# Changes to a minibinder against a FecR domain protein

The target is a bacterial FecR protein domain-containing protein.

Target sequence: MPPIIGKVGIPGGDLMKPKIWKKLFLLSAAMVLLSTAPGWAAPADVSGAIGSIQNANGTAAVIRQGQTVPAQPGLKIRMNDTLRTGTDGSIGVVFQDETLLSLGPESILSIDEYVFAPKQGKFSIVLKMLKGTAIYLSGLISKLAPDSARFDTPSASVGIRGTKFAVKVEGR

Starting binder sequence: ELEVKFKPSSPFVSIADIDGDTLTFYISKKNEEKYKKYAKELIKFIEKKLGKKFKKIKFKVVD

The predicted pose of the binder on its target:
């Protein structure tokens, strides 16, 4: 019956299907928004940032690829950065694994290695202090992979198994 | 709790584990008196930075 086919093929049922697709599209967009809240920031923050400056006072700088950048709260820290303080300076750093580092005056400290990849089970932190004073509060790397956590000076190598310690290079 | 290995090179280094009101300094038997002298300066820094006095100072020889 050709007239019946015309009614079946055209009446509101086919036109209502586009409205259904729009509702499914909006629901899909809502699910994307819900899934983007906490989990989507992790892979997008691969700018090489391993931590940030929490506080800086006096003469304080980050040396990156031969360039001197003034240390300011919120400044991102990268692997191979060197932190430097003058005679009146101090720097506080928080790392992604919640390690806290406080540098006193006249300090020079480089970040030689940093890996915090809990999903891959890869962890490392290697800090080298040439001069000055530091207080170190252990984060997750030292707890999960103590053999991969080290604080080096010209005169000693420190395997980090404690929760809090201080180091001063007496350098004179 | 620290694993400390001293090197024969200069400069000297003061290393202290901080646990409650106790500071434990890791020192070398070689030059023990010099390490103890340097510890006094680091104690002053730690006390100023943390705003507290430490009741017990320990020295641990690691070699």
């Amino acid at each position: 019956m050709p007239p019946i086919i015309g009614k079946v093929g055209i009446p509101g049922g086919d036109l209502m299907k586009p409205k259904i697709w729009k509702k499914l599209f909006l629901l899909s967009a809502a699910m994307v928004l819900l899934s983007t809240a906490p989990g989507w920031a992790a892979p997008a923050d691969v700018s090489g940032a391993i931590g940030s400056i929490q506080n800086a006072n006096g003469t304080a700088a980050v040396i990156r690829q031969g360039q001197t950048v003034p240390a300011q709260p919120g400044l991102k820290i990268r692997m191979n950065d060197t932190l430097r303080t003058g005679t009146d300076g101090s720097i506080g750093v928080v790392f992604q694994d919640e390690t806290l580092l406080s540098l006193g005056p006249e300090s020079i400290l480089s970040i030689d290695e940093y890996v915090f990849a809990p999903k891959q089970g890869k962890f490392s932190i290697v800090l080298k202090m040439l001069k000055g004073t530091a207080i170190y509060l252990s984060g997750l790397i030292s707890k999960l992979a103590p053999d991969s956590a080290r604080f080096d000076t010209p005169s000693a190598s420190v395997g980090i198994r404690g929760t809090k310690f201080a180091v001063k290079v007496e350098g004179r | 709790e620290l694993e400390v290995k001293f090197k024969p090179s200069s400069p000297f280094v003061s290393i202290a584990d901080i646990d409650g009101d106790t500071l434990t300094f890791y020192i070398s038997k070689k030059n023990e008196e010099k390490y103890k002298k340097y510890a006094k300066e680091l104690i002053k820094f730690i006390e100023k930075k943390l705003g507290k006095k430490f009741k017990k100072i320990k020295f641990k020889v690691v070699d």

All structures and outcomes here are computed rather than measured, with effects on binding predicted from modelled interfaces.

## Glu3 to Phe

What happens when Glu3, in the binder's first strand, becomes Phe? Predicted binding is essentially unchanged, so the starting design remains the current lead. The salt bridge to target Arg161 disappears while the backbone hydrogen bond to target Gly159 stays, suggesting that the charge pair adds little.

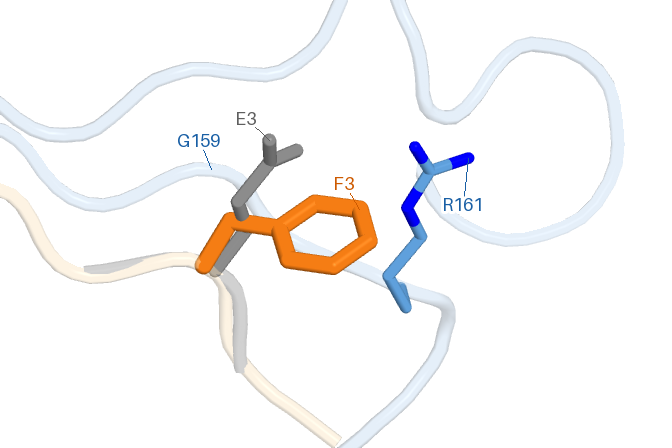
Glu3 to Phe, with the old side chain in gray, the new one in orange, and target Gly159 and Arg161 in blue. Only one of the repeated predictions is pictured each time, with dashes for its possible hydrogen bonds; a bond that most other predictions lack is treated as absent in the text.

## Pro11 to Ile

How does changing Pro11 to Ile in a binder loop play out? The modelled interface improves, and this mutant becomes the current lead. Like proline, Ile11 rests against target Pro154 and makes a backbone hydrogen bond to target Ser155, though contact with target Val169 is lost. Elsewhere, binder Glu3 and Ser9 gain packing against target Gly159 and Ser155, respectively. Removing the rigid proline ring may let the loop settle more closely.

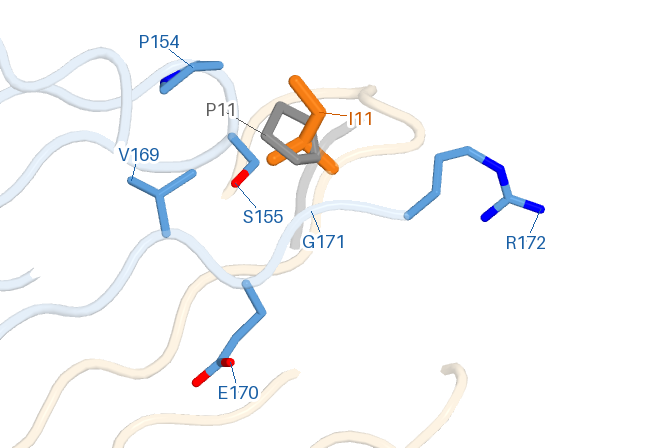
Pro11 to Ile, with target Pro154, Ser155 and Val169 through Arg172.

## Ala16 to Gly

What follows from changing Ala16 to Gly in the binder's second strand? Predicted binding is sharply reduced. The backbone hydrogen bond to target Ala166 survives, although binder Lys7 loses its bond to the backbone of target Thr153. The contacts hardly explain so large a drop; glycine's flexibility may destabilize the strand.

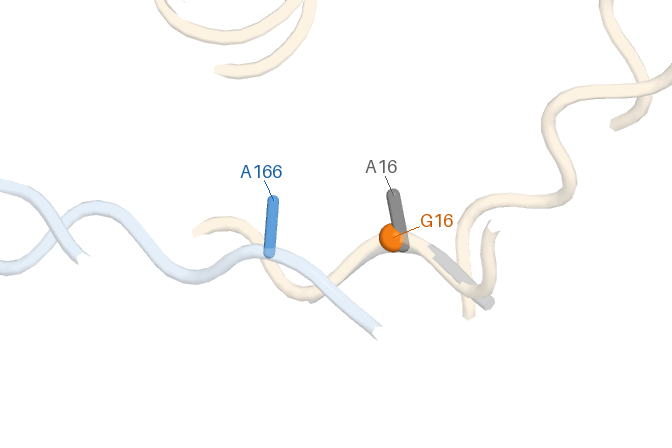
Ala16 to Gly, beside target Ala166.

## Leu50 to Glu

In the binder's helix, what does changing Leu50 to Glu do? The predicted effect is positive, and Glu50 joins Ile11 in the current lead. Leucine has no lasting contact with the target, whereas glutamate forms a salt bridge with target Lys164, probably putting an idle position to use. Target Arg172 also gains packing from binder Phe12 and a hydrogen bond to its backbone from binder Lys34.

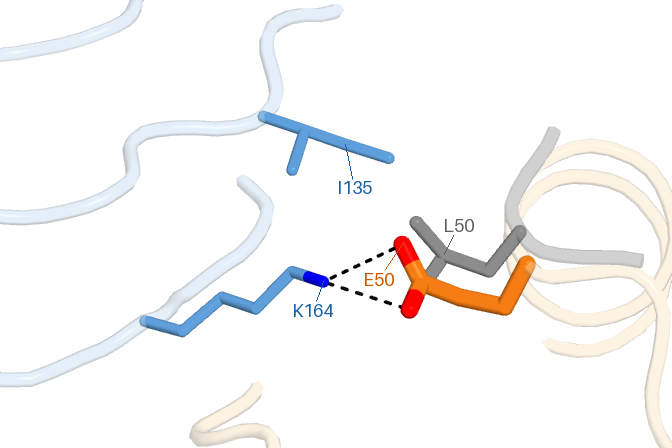
Leu50 to Glu, with target Ile135 and Lys164.

## Glu3 to Phe

How does Glu3 to Phe fare in this updated binder? It is predicted to be tolerated, without displacing the current lead. Phenylalanine keeps the backbone bond and packing with target Gly159, and losing the salt bridge to target Arg161 again seems to cost little.

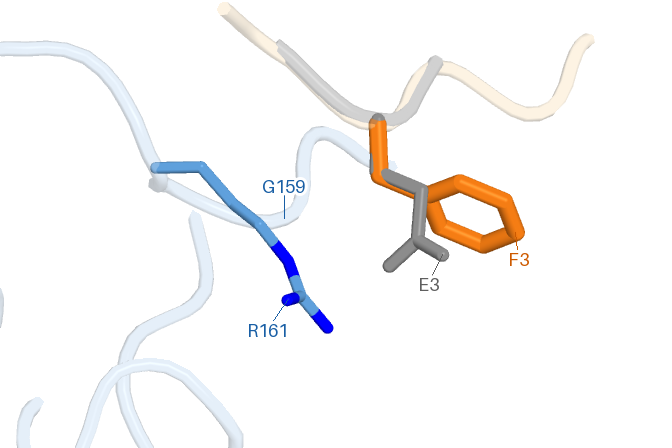
Glu3 to Phe, near target Gly159 and Arg161.

## Ser14 to Leu

What if Ser14, in the binder's second strand, becomes Leu? The modelled interface deteriorates severely. The backbone still pairs with target Lys168, but serine's hydrogen bond and packing with target Glu170 vanish. Despite some new bonds elsewhere, binder Ser10 and Phe12 lose contacts with the target's Gly171–Arg172 end. The small hydroxyl side chain may help hold that stretch in place.

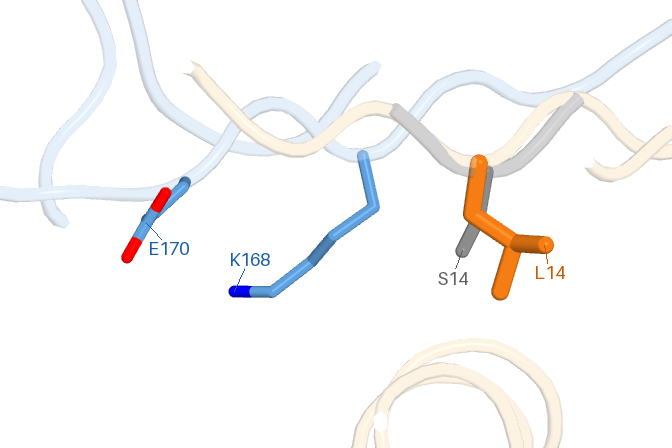
Ser14 to Leu, with target Lys168 and Glu170.

## Asp17 to Glu

Does changing Asp17 to Glu in the same binder strand matter? The predicted effect is neutral, and Asp17 stays. Aspartate only grazes target Thr163, Lys164 and Phe165, while the longer glutamate packs against Thr163. Gains and losses elsewhere may cancel: binder Glu41 pairs with target Lys168, for example, but binder Ser10 releases target Arg172.

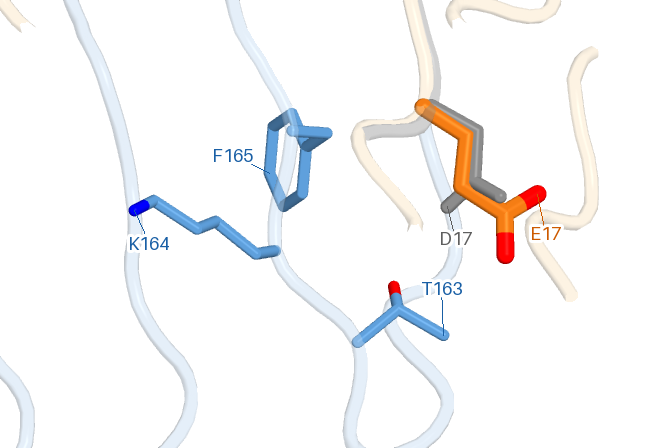
Asp17 to Glu, alongside target Thr163, Lys164 and Phe165.

## Glu1 to Ser

At the binder's N-terminus, what comes of changing Glu1 to Ser? Predicted binding is about the same, so the change is not carried forward. Glutamate makes only glancing contact with target Arg161 and Thr163, whereas serine forms backbone hydrogen bonds with target Arg161 and Gly162. Such bonds may be worth little at a mobile chain end.

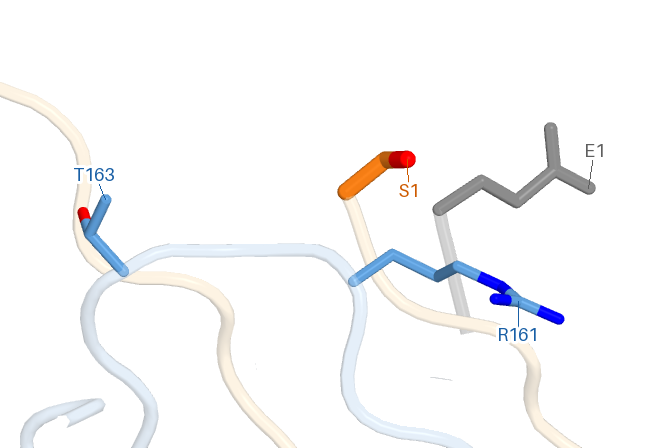
Glu1 to Ser, near target Arg161 and Thr163.

## Ser14 to Met

How does the binder respond when Ser14 becomes Met? The change is predicted to be highly damaging. Methionine retains the backbone bond to target Lys168 but gives up the hydrogen bond and packing with target Glu170, and nearby bonds to target Gly171 and Arg172 break. A more flexible hydrophobic chain apparently replaces the hydroxyl no better than leucine does.

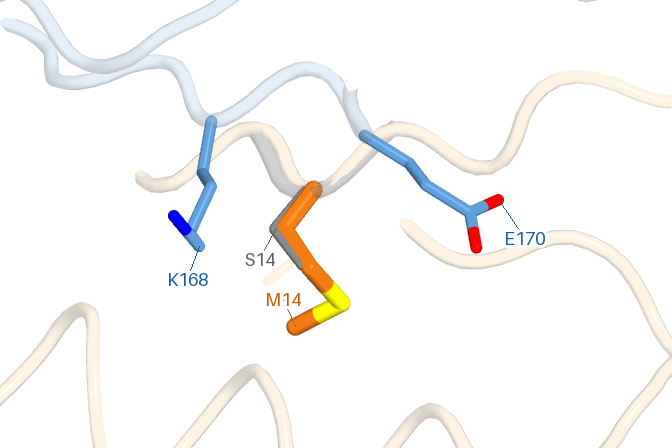
Ser14 to Met, with target Lys168 and Glu170.

## Ala16 to Asp

What is the result of changing binder Ala16 to Asp? The predicted effect is strongly negative. Alanine pairs through its backbone with target Ala166, but this mutant cannot be placed reliably on the target, so its contacts are unknown. A charged group may be hard to accommodate where the strands meet.

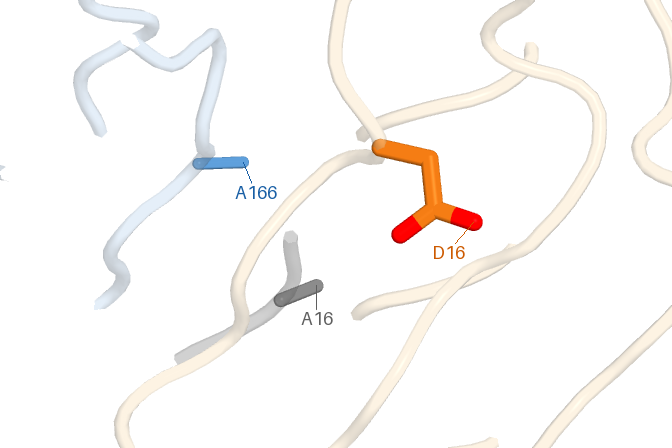
Ala16 to Asp, overlaid on the current lead's pose beside target Ala166.

## Tyr38 to Leu

What happens when Tyr38 in the binder's helix becomes Leu? The modelled interface holds steady, and the current lead keeps tyrosine. Leucine loses the hydrogen bond to the backbone of target Arg172, but still lies against target Glu170 and also reaches target Lys168. This packing, with a new salt bridge from binder Lys34 to target Glu170, may offset contacts lost at the target's end.

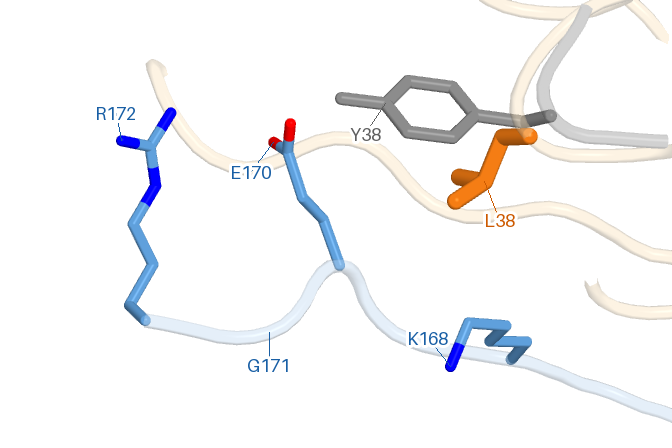
Tyr38 to Leu, with target Lys168, Glu170, Gly171 and Arg172.

## Ala16 to Tyr

How does the mutant with binder Ala16 changed to Tyr fare? Predicted binding is greatly reduced. Where alanine supports backbone pairing with target Ala166, tyrosine yields no trustworthy bound arrangement. The ring may simply not fit. Together with the glycine and aspartate mutants, this suggests a need for a small, uncharged residue that is less flexible than glycine.

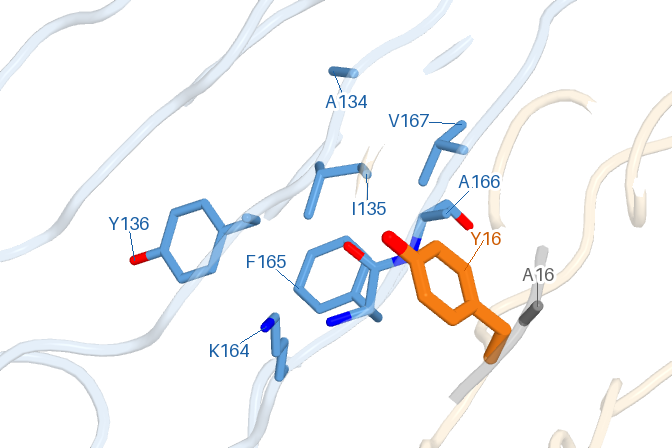
Ala16 to Tyr, overlaid on the current lead's pose among target Ala134 through Tyr136 and Lys164 through Val167.

## Ser14 to Asp

What does changing binder Ser14 to Asp bring? The modelled interface deteriorates, though less than with leucine or methionine. Once more the backbone bond to target Lys168 remains, while the hydrogen bond and packing with target Glu170 go. Aspartate is small and polar, but none of these replacements offers serine's hydrogen bond donor, a plausible shared cause.

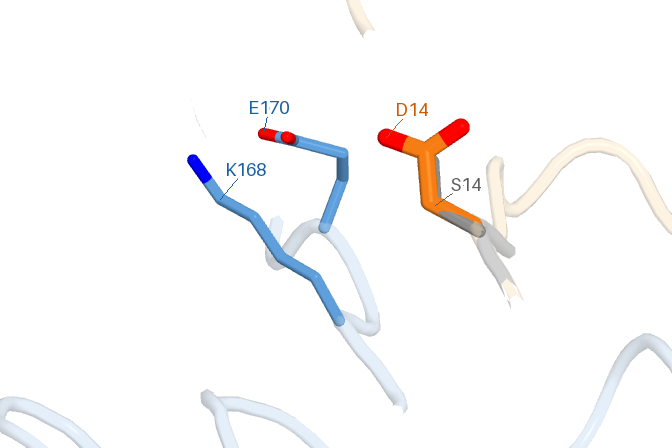
Ser14 to Asp, with target Lys168 and Glu170.

## Ile18 to Thr

Further along the binder's second strand, what if Ile18 becomes Thr? The change is predicted to be very damaging. Isoleucine bonds with the backbone of target Lys164 and nestles against both Lys164 and Phe165, whereas threonine scarcely reaches Lys164. Contacts with target Gly171 and Arg172 also go. The larger hydrophobic side chain probably anchors this end of the strand.

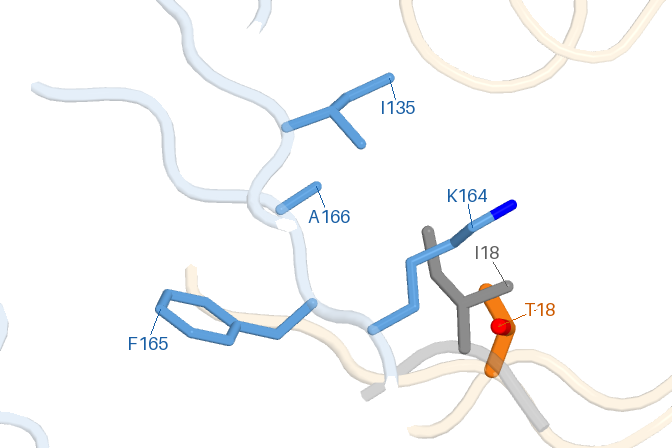
Ile18 to Thr, with target Ile135, Lys164, Phe165 and Ala166.

## Glu3 to Gln

What is the effect of changing binder Glu3 to Gln? Predicted binding is effectively unchanged, and Glu3 stays. Glutamine keeps the backbone bond to target Gly159, though not the packing there, and trades the salt bridge with target Arg161 for a hydrogen bond and packing. As with phenylalanine, the backbone seems to matter more than the charge.

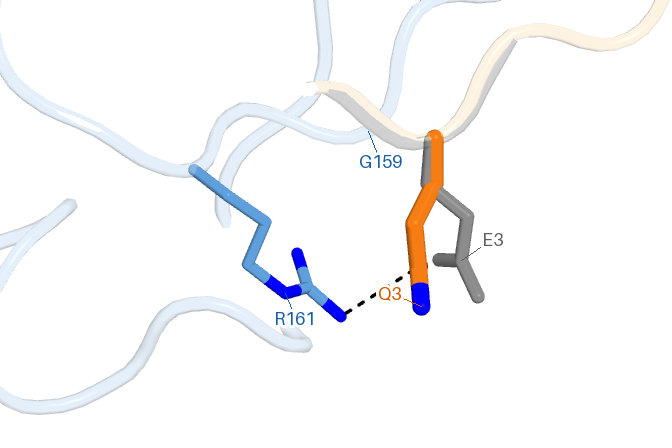
Glu3 to Gln, near target Gly159 and Arg161.

## Phe6 to Leu

In the binder's first strand, how does Phe6 to Leu turn out? It is predicted to be tolerated, but is not adopted. Phenylalanine sits against target Ala156, while leucine merely brushes target Ser155 and Ala156. The ring's contact therefore appears to contribute little.

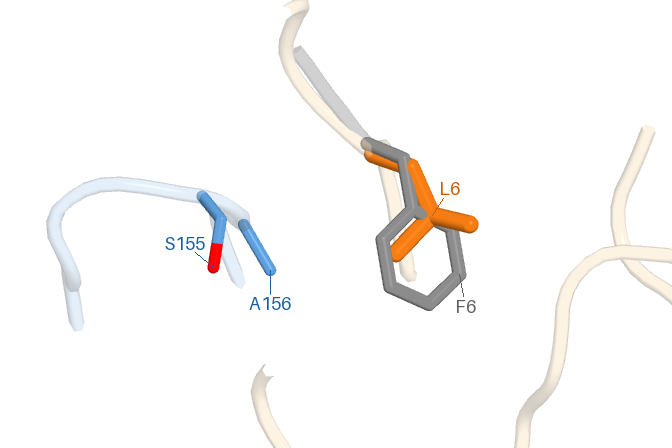
Phe6 to Leu, beside target Ser155 and Ala156.

## Lys49 to His

What follows when Lys49 in the binder's helix becomes His? The predicted effect is negligible, leaving the current lead in place. Histidine preserves the hydrogen bond to target Ser102 and the packing against target Ile135, and adds packing against Ser102. Either side chain seems able to supply this mix of polar and nonpolar contact.

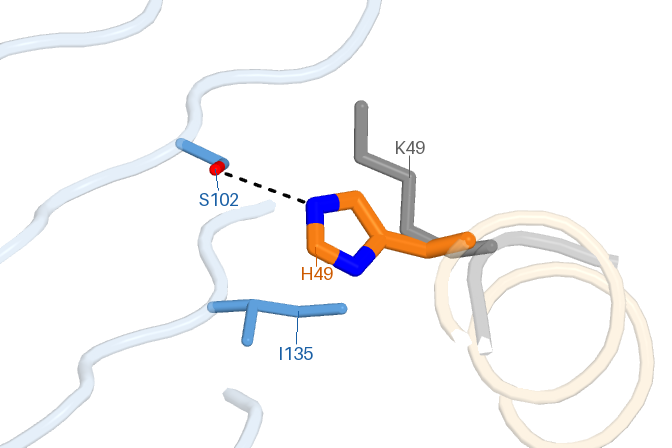
Lys49 to His, with target Ser102 and Ile135.

## Leu42 to Asp

How does changing Leu42 to Asp in the same helix affect the binder? Predicted binding is reduced. A salt bridge with target Lys168 replaces leucine's packing against that residue. Meanwhile, binder Ser14 loses its hydrogen bond to target Glu170, and binder Ser10 and Phe12 lose contacts with target Arg172. The new charge pair apparently cannot repay these losses.

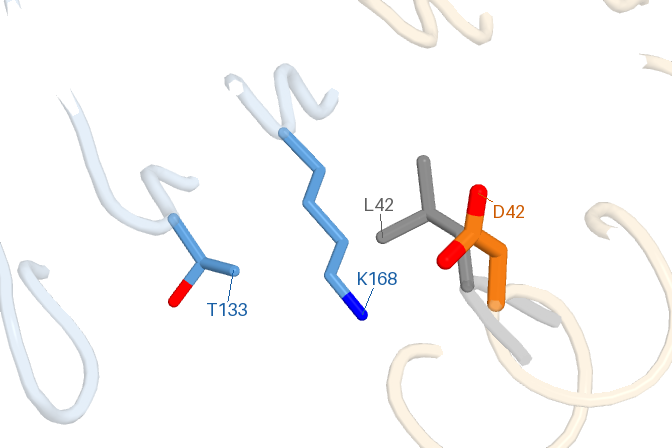
Leu42 to Asp, with target Thr133 and Lys168.

## Phe12 to Tyr

What happens when Phe12, at the start of the binder's second strand, becomes Tyr? The modelled interface is about as good as before, and Phe12 is retained. Tyrosine keeps the backbone bonds to target Glu170 and Gly171 and the packing against target Glu170 and Arg172, although binder Ile11 slips off target Pro154. The added hydroxyl finds no evident partner.

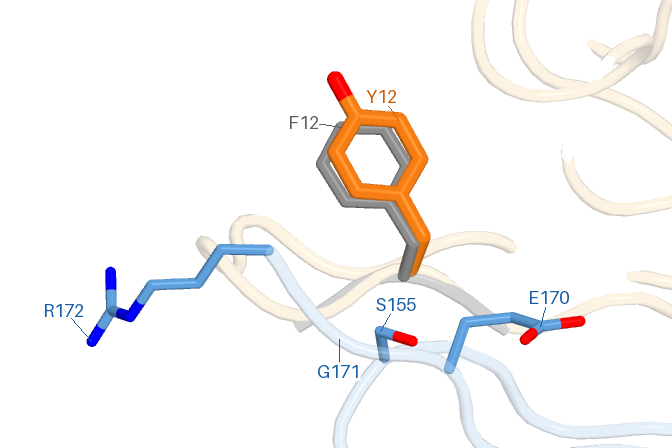
Phe12 to Tyr, with target Ser155, Glu170, Gly171 and Arg172.

## The resulting design and what the target favors

The best design overall carries Pro11 to Ile and Leu50 to Glu, and its predicted binding is improved over the start, with a confidently modelled interface.

Final binder sequence: ELEVKFKPSSIFVSIADIDGDTLTFYISKKNEEKYKKYAKELIKFIEKKEGKKFKKIKFKVVD

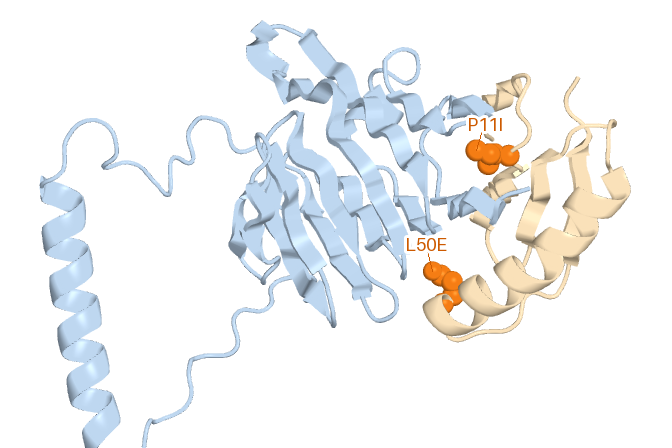
The whole final complex, with the target in pale blue, the binder in pale orange, and the side chains of binder Ile11 and Glu50 as orange spheres.

The predictions favor a binder whose strands pair through their backbones with two target segments, Ser155 to Gly159 and Lys164 to Gly171. The binder's second strand is the most sensitive region tested. It does best with serine at position 14 to hydrogen bond with target Glu170, compact alanine at 16 opposite target Ala166, and hydrophobic isoleucine at 18 against target Lys164 and Phe165.

Around that strand, the models prefer isoleucine to proline at binder position 11, leucine to aspartate at 42, and a glutamate at 50 that reaches target Lys164. Binder positions 1, 3, 6, 12, 17, 38 and 49 accept the replacements tried without clear predicted gain.

The predictions argue against losing the hydroxyl at binder position 14, placing glycine, an acid or a bulky ring at 16, or making 18 smaller and polar. They favor a new salt bridge where it recruits an unused position, as at 50, but not where it displaces useful packing, as at 42.